Side-chain replacements in a minibinder against a DUF4825 protein

The target is a protein containing DUF4825, a domain of unknown function. Its site spans helices, strands and loops, and mixes many acidic side chains with polar and nonpolar ones.

Target sequence: MKKWMYILLLLTVVLSACSSQATEKESDIKGIEDMSLKQLSKHKNSYIGDNGAIGAILSDLPGNVIREYEIVDEKALKVTYGVKENTTYTEEQFDAFWFNEKDTIEKNYLYNALALFILIDNVQQVTLKMNSNDEPSVTFKRQQLEKMFPHSFKEYKDDTALWQKELVDGVVESKEKRQDVYNAFPMQK

The starting minibinder, 65 residues long: SLIDELTDYIMTALYKALLPLVSAAQQHEFTKRHQAQRRQRKRKAQDRKDAAEDALGLRPPRYTN

Predicted starting complex, target first:
Amino acid sequence: MKKWMYILLLLTVVLSACSSQATEKESDIKGIEDMSLKQLSKHKNSYIGDNGAIGAILSDLPGNVIREYEIVDEKALKVTYGVKENTTYTEEQFDAFWFNEKDTIEKNYLYNALALFILIDNVQQVTLKMNSNDEPSVTFKRQQLEKMFPHSFKEYKDDTALWQKELVDGVVESKEKRQDVYNAFPMQK
Amino acid sequence: SLIDELTDYIMTALYKALLPLVSAAQQHEFTKRHQAQRRQRKRKAQDRKDAAEDALGLRPPRYTN
């Protein structure tokens, strides 16, 4: 009798999943297309010891639904994206933005890591992750990532047109060039 | 926790058993819903772990915004 009750519960779950409306829950979470490097560059010359500056940068980057961040050994930054209590966004809105079929995680993780390295002079390592260990995460290292590009992060810091052309348009938005980066820095799933 | 791991195992086994019974036209959305629900469960489990570690003073400093 209890086994039959579990079978009925299983069937109820299936019916709910099959009858769920494919409701697109739009949000105003900003994407890469909403960014201004001129505005972001106002944060240049930040240091990892300045928690206020780090928080302000993260708030201005695409996908800015931040659960928390951690500063490790005054040189590594770990950013956890996710919904927390009393936020404007629901889990559905967060997932619709981050977990879609448009390579959004790959693009935004790389965009955000590049911005963090460019704007924060002394950050040596950036980890971008979700709020559970079974979700995609990646760690970038400053020196190794910088070597993949024609100019230094210092040069991109002082030339937002170059930053836009070579990094955003040339790497982040190029599936082929983005894949070269992730071959060097494999994403953990 | 053992309960969270068991839940994940059971719900994943249920998903695998039910997927062939879903029409081909609906399988993509069924999979997306399963994956979204699984992420939500894992995040809630992580929140419980973090809260327990905070209560014991075991988590290093964290910042928001």

All structures and binding effects described here come from prediction rather than measurement. The binder has two helices and a tail. Its second helix runs past target Glu91, Asp95 and Glu135, while its tail lies along the target strand containing Glu68 and Tyr69. Both helices also touch the target's hydrophobic N-terminal stretch. Each mutant is made from the running best, initially this design, and compared with it.

The first mutant is Arg39Gln/Asp47Glu/Asp50Ser, all in the second helix. Binder Arg39 forms a salt bridge with target Asp95 and lies against Phe99 and Glu135. Both aspartates pair with target Arg67, though Asp50 also sits near the like-charged target Glu68. The mutant underperforms badly in silico and is dropped. It cannot be placed reliably on the target, and no single replacement can be blamed.

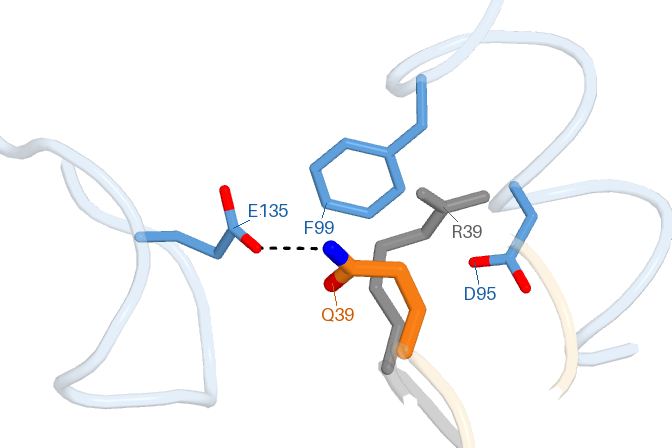
Arg39Gln is shown with the old side chain in gray, the new one in orange, and target Asp95, Phe99 and Glu135 in blue. Only one of the repeated predictions is pictured each time, with dashes for its possible hydrogen bonds; the discussion ignores those that don't recur across predictions.

His28Tyr/Arg59Gly/Asn65Gln alters the second helix and tail. Binder His28 hydrogen-bonds to target Glu101, Arg59 pairs with target Glu68, and the terminal Asn65 grazes target Gly55, Ser59, Ile66 and Tyr69. This is expected to be a much weaker binder. Lost polar contacts may contribute, but there is no trustworthy model of the complex to check.

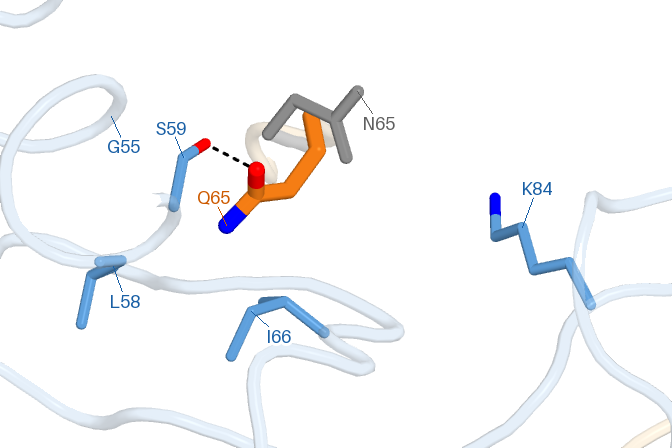
Asn65Gln is shown with target Gly55, Leu58, Ser59, Ile66 and Lys84.

Arg33Pro replaces a second-helix residue that rests against target Ser20. In silico, it underperforms by a wide margin. Pro33 makes no lasting target contact, and binder Tyr63 loses touch with target Ile71. Proline lacks the backbone amide hydrogen used in helical hydrogen bonds, so a disturbed helix is the likely cause.

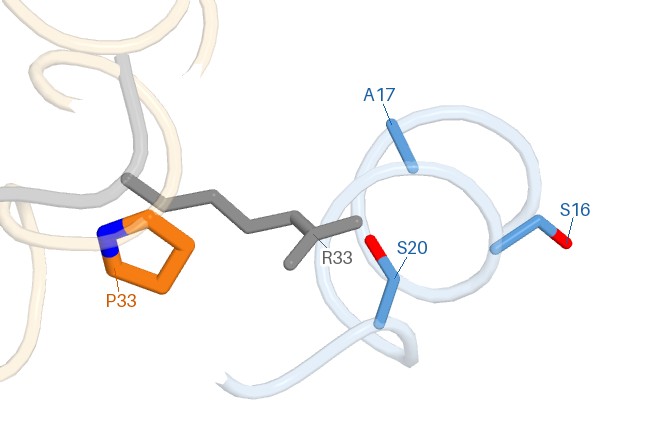
Arg33Pro appears beside target Ser16, Ala17 and Ser20.

In the tail, Arg62Glu reverses the charge of a residue that forms salt bridges with target Glu68 and Glu70. A weaker binder is expected. Glu62 still touches Glu68 but brings negative charge close to both target glutamates, which probably repel it. Binder Tyr63 also loses its hydrogen bond to target Asn51.

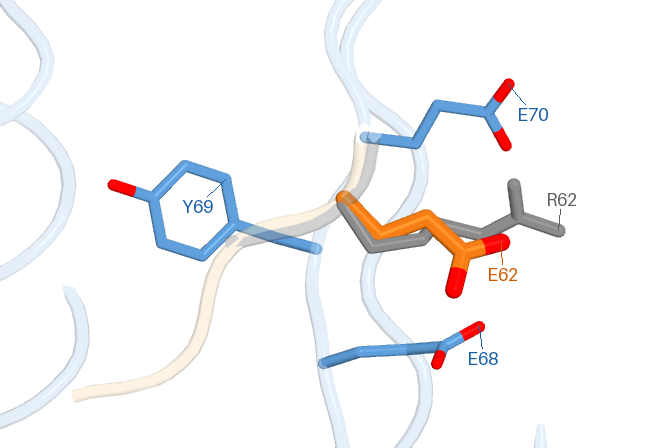
Arg62Glu is drawn with target Glu68, Tyr69 and Glu70.

Arg33Val/Arg62His/Asn65Pro changes the arginine beside target Ser20, the arginine paired with target Glu68 and Glu70, and the lightly engaged terminal residue. It outperforms the starting design in silico and becomes the running best, carrying all three replacements forward. Val33 has no stable partner, His62 keeps only a contact with target Glu68, and Pro65 settles against target Gly55, Ile66 and Tyr69. Binder Tyr63 gives up its hydrogen bond to target Asn51 and its contact with Ile71. The proline ring, with no helix to disrupt here, may add enough packing to outweigh these losses, but its effect is not isolated.

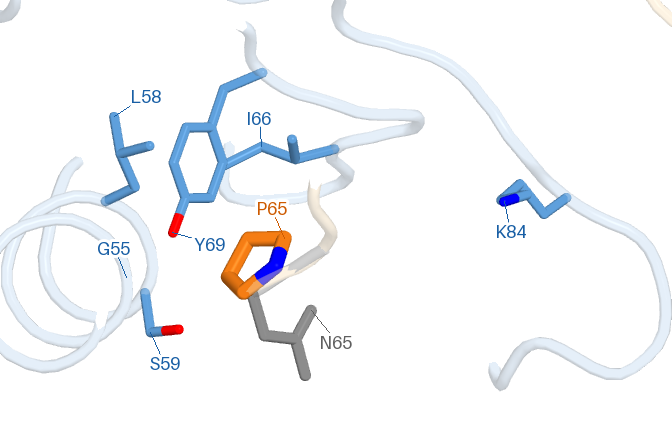
Asn65Pro is shown among target Gly55, Ser59, Ile66 and Tyr69.

Arg39Leu puts a nonpolar side chain where arginine meets target Asp95, Phe99 and Glu135. The result is expected to be a far weaker binder than the running best. Leu39 touches only Glu135, and binder His28 loses its bond to target Glu101. This acidic patch appears to need the charge and reach of arginine.

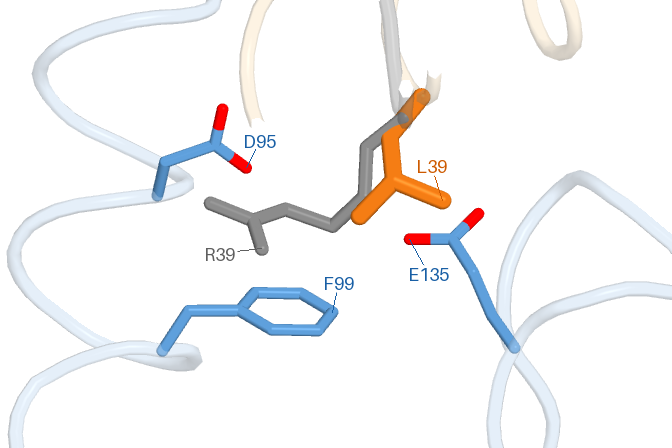
Arg39Leu appears with target Asp95, Phe99 and Glu135.

Tyr63His changes a tail residue that leans on target Asn51 and Tyr69 and shares a backbone-to-backbone hydrogen bond with the latter. Predicted binding is about the same, so tyrosine stays. His63 preserves these contacts, and binder Pro60 now touches target Glu70. The tolerance may arise because either ring can pack here and the hydrogen bond involves no side chain.

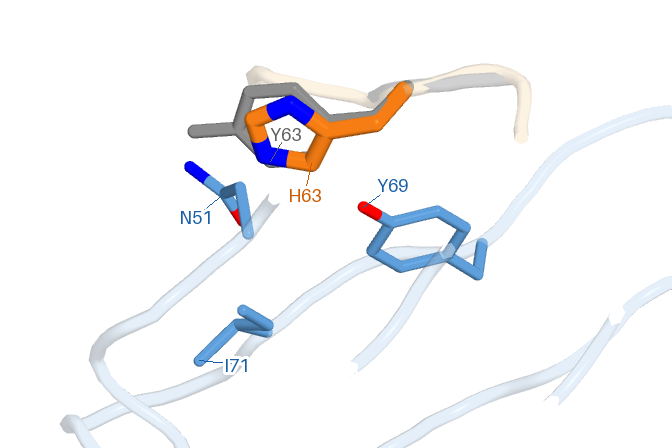
Tyr63His is drawn beside target Asn51, Tyr69 and Ile71.

Arg43Lys exchanges one positive residue for another in the second helix. The arginine forms salt bridges with target Glu91, Asp95 and Glu135 and presses against Phe94, Asn131 and Glu135. This mutant underperforms in silico. Lys43 retains Glu91, Asp95 and Phe94 but loses Asn131 and Glu135, suggesting that size and shape matter here beyond charge.

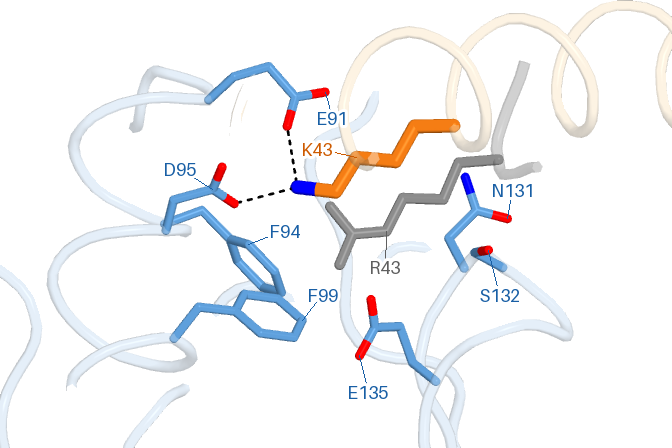
Arg43Lys is shown with target Glu91, Phe94, Asp95, Asn131 and Glu135.

Leu21Pro falls in the first helix, at a residue with no persistent target contact. It is expected to be a weaker binder. Pro21 has no partner either, so contacts do not explain the result; proline may unsettle the binder's own fold.

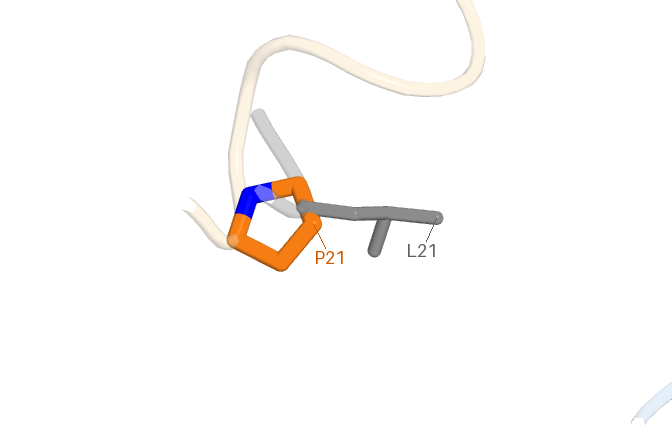
Leu21Pro is shown with the old binder laid onto the new pose and no target residue near enough to draw.

Arg43Phe puts an aromatic ring in place of the arginine that pairs with target Glu91, Asp95 and Glu135. The mutant outperforms the running best in silico and takes its place. Phe43 nestles against target Phe94, Met130, Asn131 and Ser132, with a backbone hydrogen bond to Asn131. Meanwhile, binder Arg39 gains a salt bridge to target Glu135, binder Lys44 gains one to target Glu91, and binder Gln40 hydrogen-bonds to target Asp95. The ring seems to fill a partly nonpolar recess while its neighbours satisfy the surrounding acids.

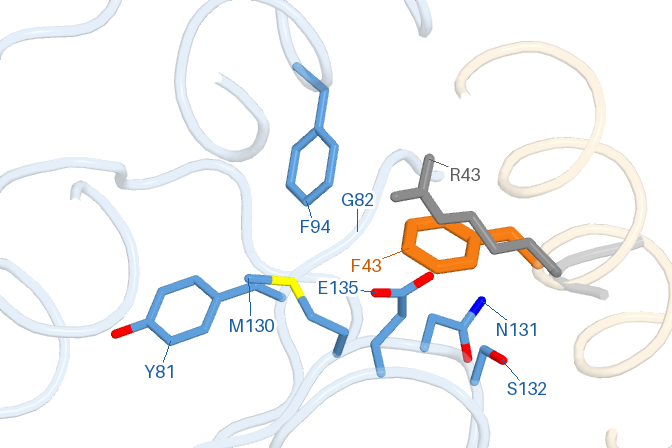
Arg43Phe appears among target Tyr81, Phe94, Met130, Asn131 and Ser132.

Val33Glu/Phe43Arg/His62Arg restores two starting arginines and adds an acid. Beforehand, Val33 has no regular partner, Phe43 sits by target Phe94 and Met130, and His62 touches target Glu68. The combination underperforms in silico. Glu33 reaches target Leu15 and Cys18, and both arginines recover their salt bridges, but the bonds just gained by binder Arg39, Gln40 and Lys44 disappear. Losing the ring plausibly contributes, given the preceding mutant, although the other replacements may matter too.

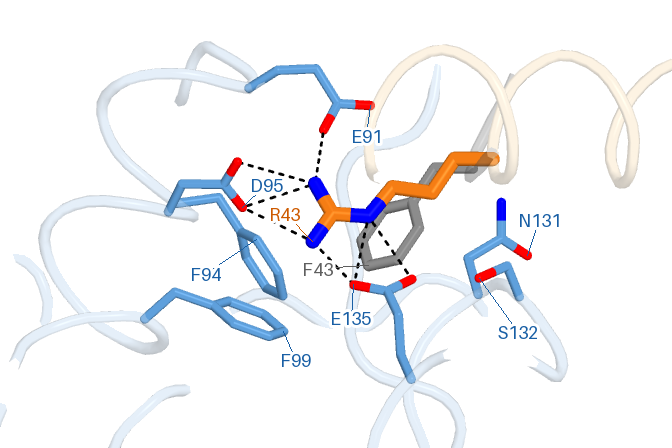
Phe43Arg is drawn with target Glu91, Phe94, Asp95, Asn131 and Glu135.

Asp47Glu lengthens a second-helix side chain that pairs with target Arg67 and hydrogen-bonds to Asn131. The expectation is a weaker binder. Glu47 keeps the salt bridge but loses the hydrogen bond and approaches the negative target Glu91. The bonds from binder His28 to target Glu101 and from binder Phe43 to target Asn131 also go. The extra methylene probably misplaces an otherwise suitable charge.

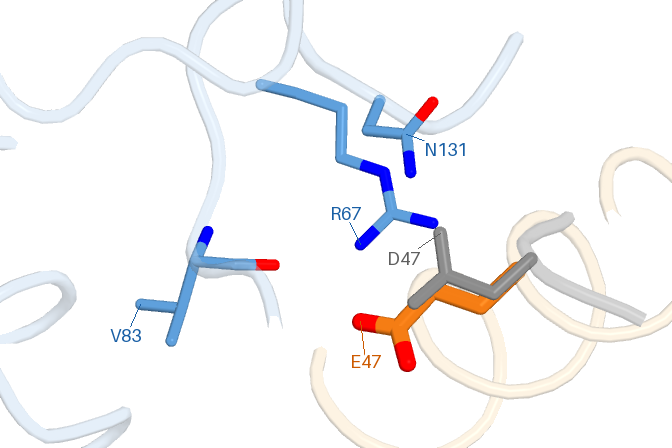
Asp47Glu is shown beside target Arg67, Val83 and Asn131.

Val33Tyr/Arg39Asn/Pro65Trp replaces the unengaged valine, the arginine bridging target Asp95 and Glu135, and the proline resting on target Gly55, Ile66 and Tyr69. It underperforms severely in silico, and no dependable binding arrangement emerges. Removing Arg39 is a reasonable suspect in light of Arg39Leu, but either bulky ring could share responsibility.

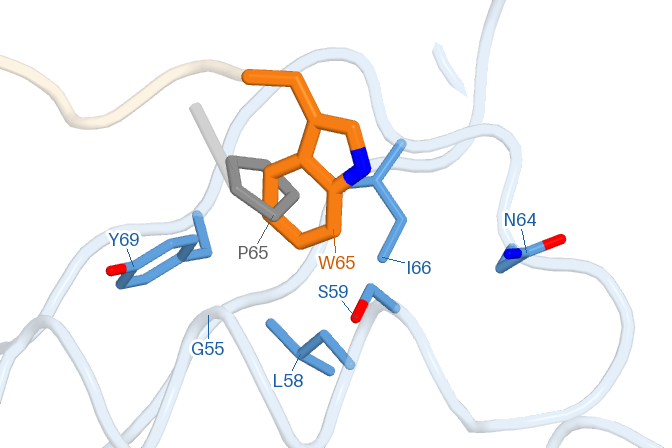
Pro65Trp appears with target Gly55, Leu58, Ser59, Ile66 and Tyr69.

Val33Leu enlarges a second-helix residue that makes no sustained target contact. It performs on a par with the running best in silico, and valine remains. Leu33 likewise finds no partner, which may be why the exchange matters so little.

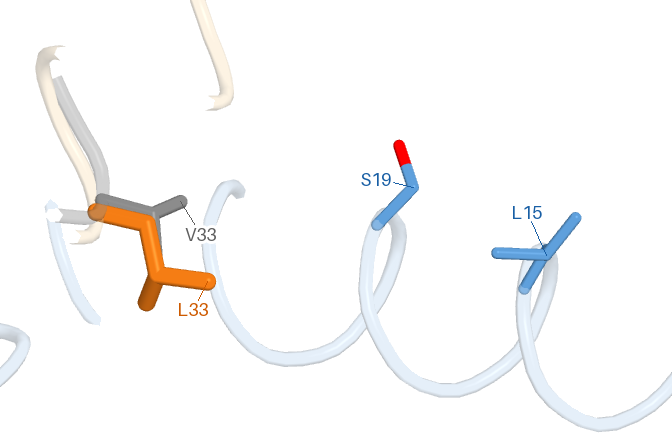
Val33Leu is drawn near target Leu15 and Ser19.

Phe43Thr substitutes a small polar side chain for the ring lying against target Phe94, Met130, Asn131 and Ser132. A much weaker binder is expected. Thr43 only hydrogen-bonds to target Glu91, and the binder shifts. Its Arg38 gains a salt bridge to target Asp134, but its Arg39, Gln40 and Lys42 lose contacts, and its Arg59 nears the positive target Lys84. Threonine is probably too small to hold the helix in place.

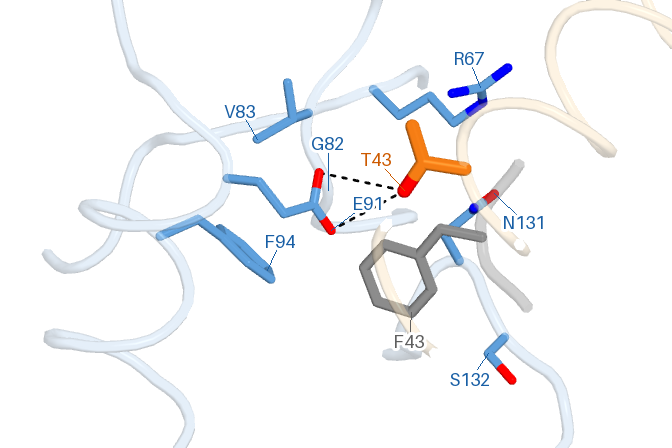
Phe43Thr is shown with target Glu91, Phe94, Asn131 and Ser132.

Thr64Ile removes the hydroxyl from a tail residue that touches and hydrogen-bonds to target Lys84. Expected binding is essentially unchanged, and threonine is kept. Ile64 still lies against Lys84, while binder Arg59 comes near the like-charged target Arg67. The hydrogen bond appears dispensable.

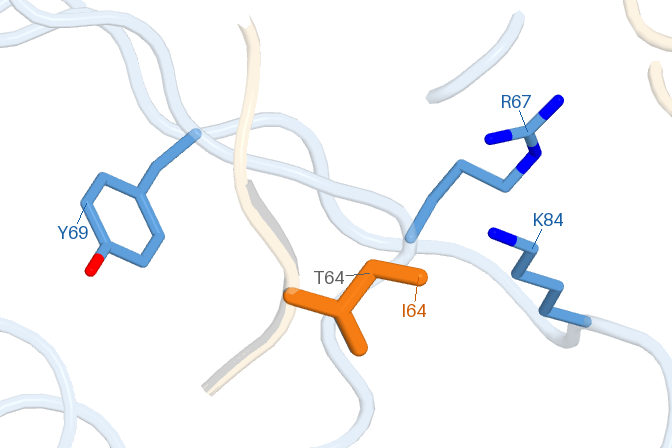
Thr64Ile appears beside target Arg67, Tyr69 and Lys84.

The best design overall is Arg33Val/Arg43Phe/Arg62His/Asn65Pro. It is expected to be a far stronger binder than the start, and its interface is modelled with confidence.

Final sequence: SLIDELTDYIMTALYKALLPLVSAAQQHEFTKVHQAQRRQRKFKAQDRKDAAEDALGLRPPHYTP

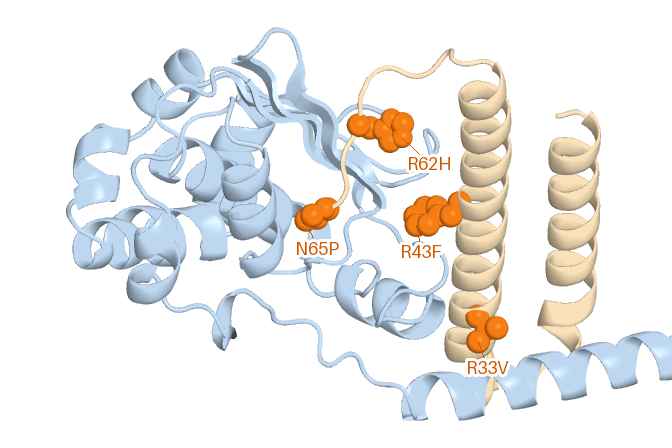
The whole final complex shows the target in pale blue, the binder in pale orange, and side chains that differ from the start as orange spheres.

Against this target, the predictions favor a helix presenting a large aromatic side chain ringed by positive and polar ones. Binder Phe43 fits against target Phe94 and Met130, while binder Arg39 reaches target Asp95 and Glu135. Binder His28, Lys32, Gln40, Lys42 and Lys44 also engage target acids, though none is tested alone. At binder position 47, the short aspartate is preferred for meeting target Arg67 and Asn131.

In the tail, the favored design has a ring at 63, tyrosine or histidine, with its backbone bonded to target Tyr69, and a compact proline at 65, whose benefit is seen only together with Val33 and His62. Binder position 33 accepts valine or leucine, and 64 accepts threonine or isoleucine. The predictions disfavor proline at helical positions 21 and 33, an acid at 62, loss of Arg39, a longer acid at 47, and lysine or threonine at 43.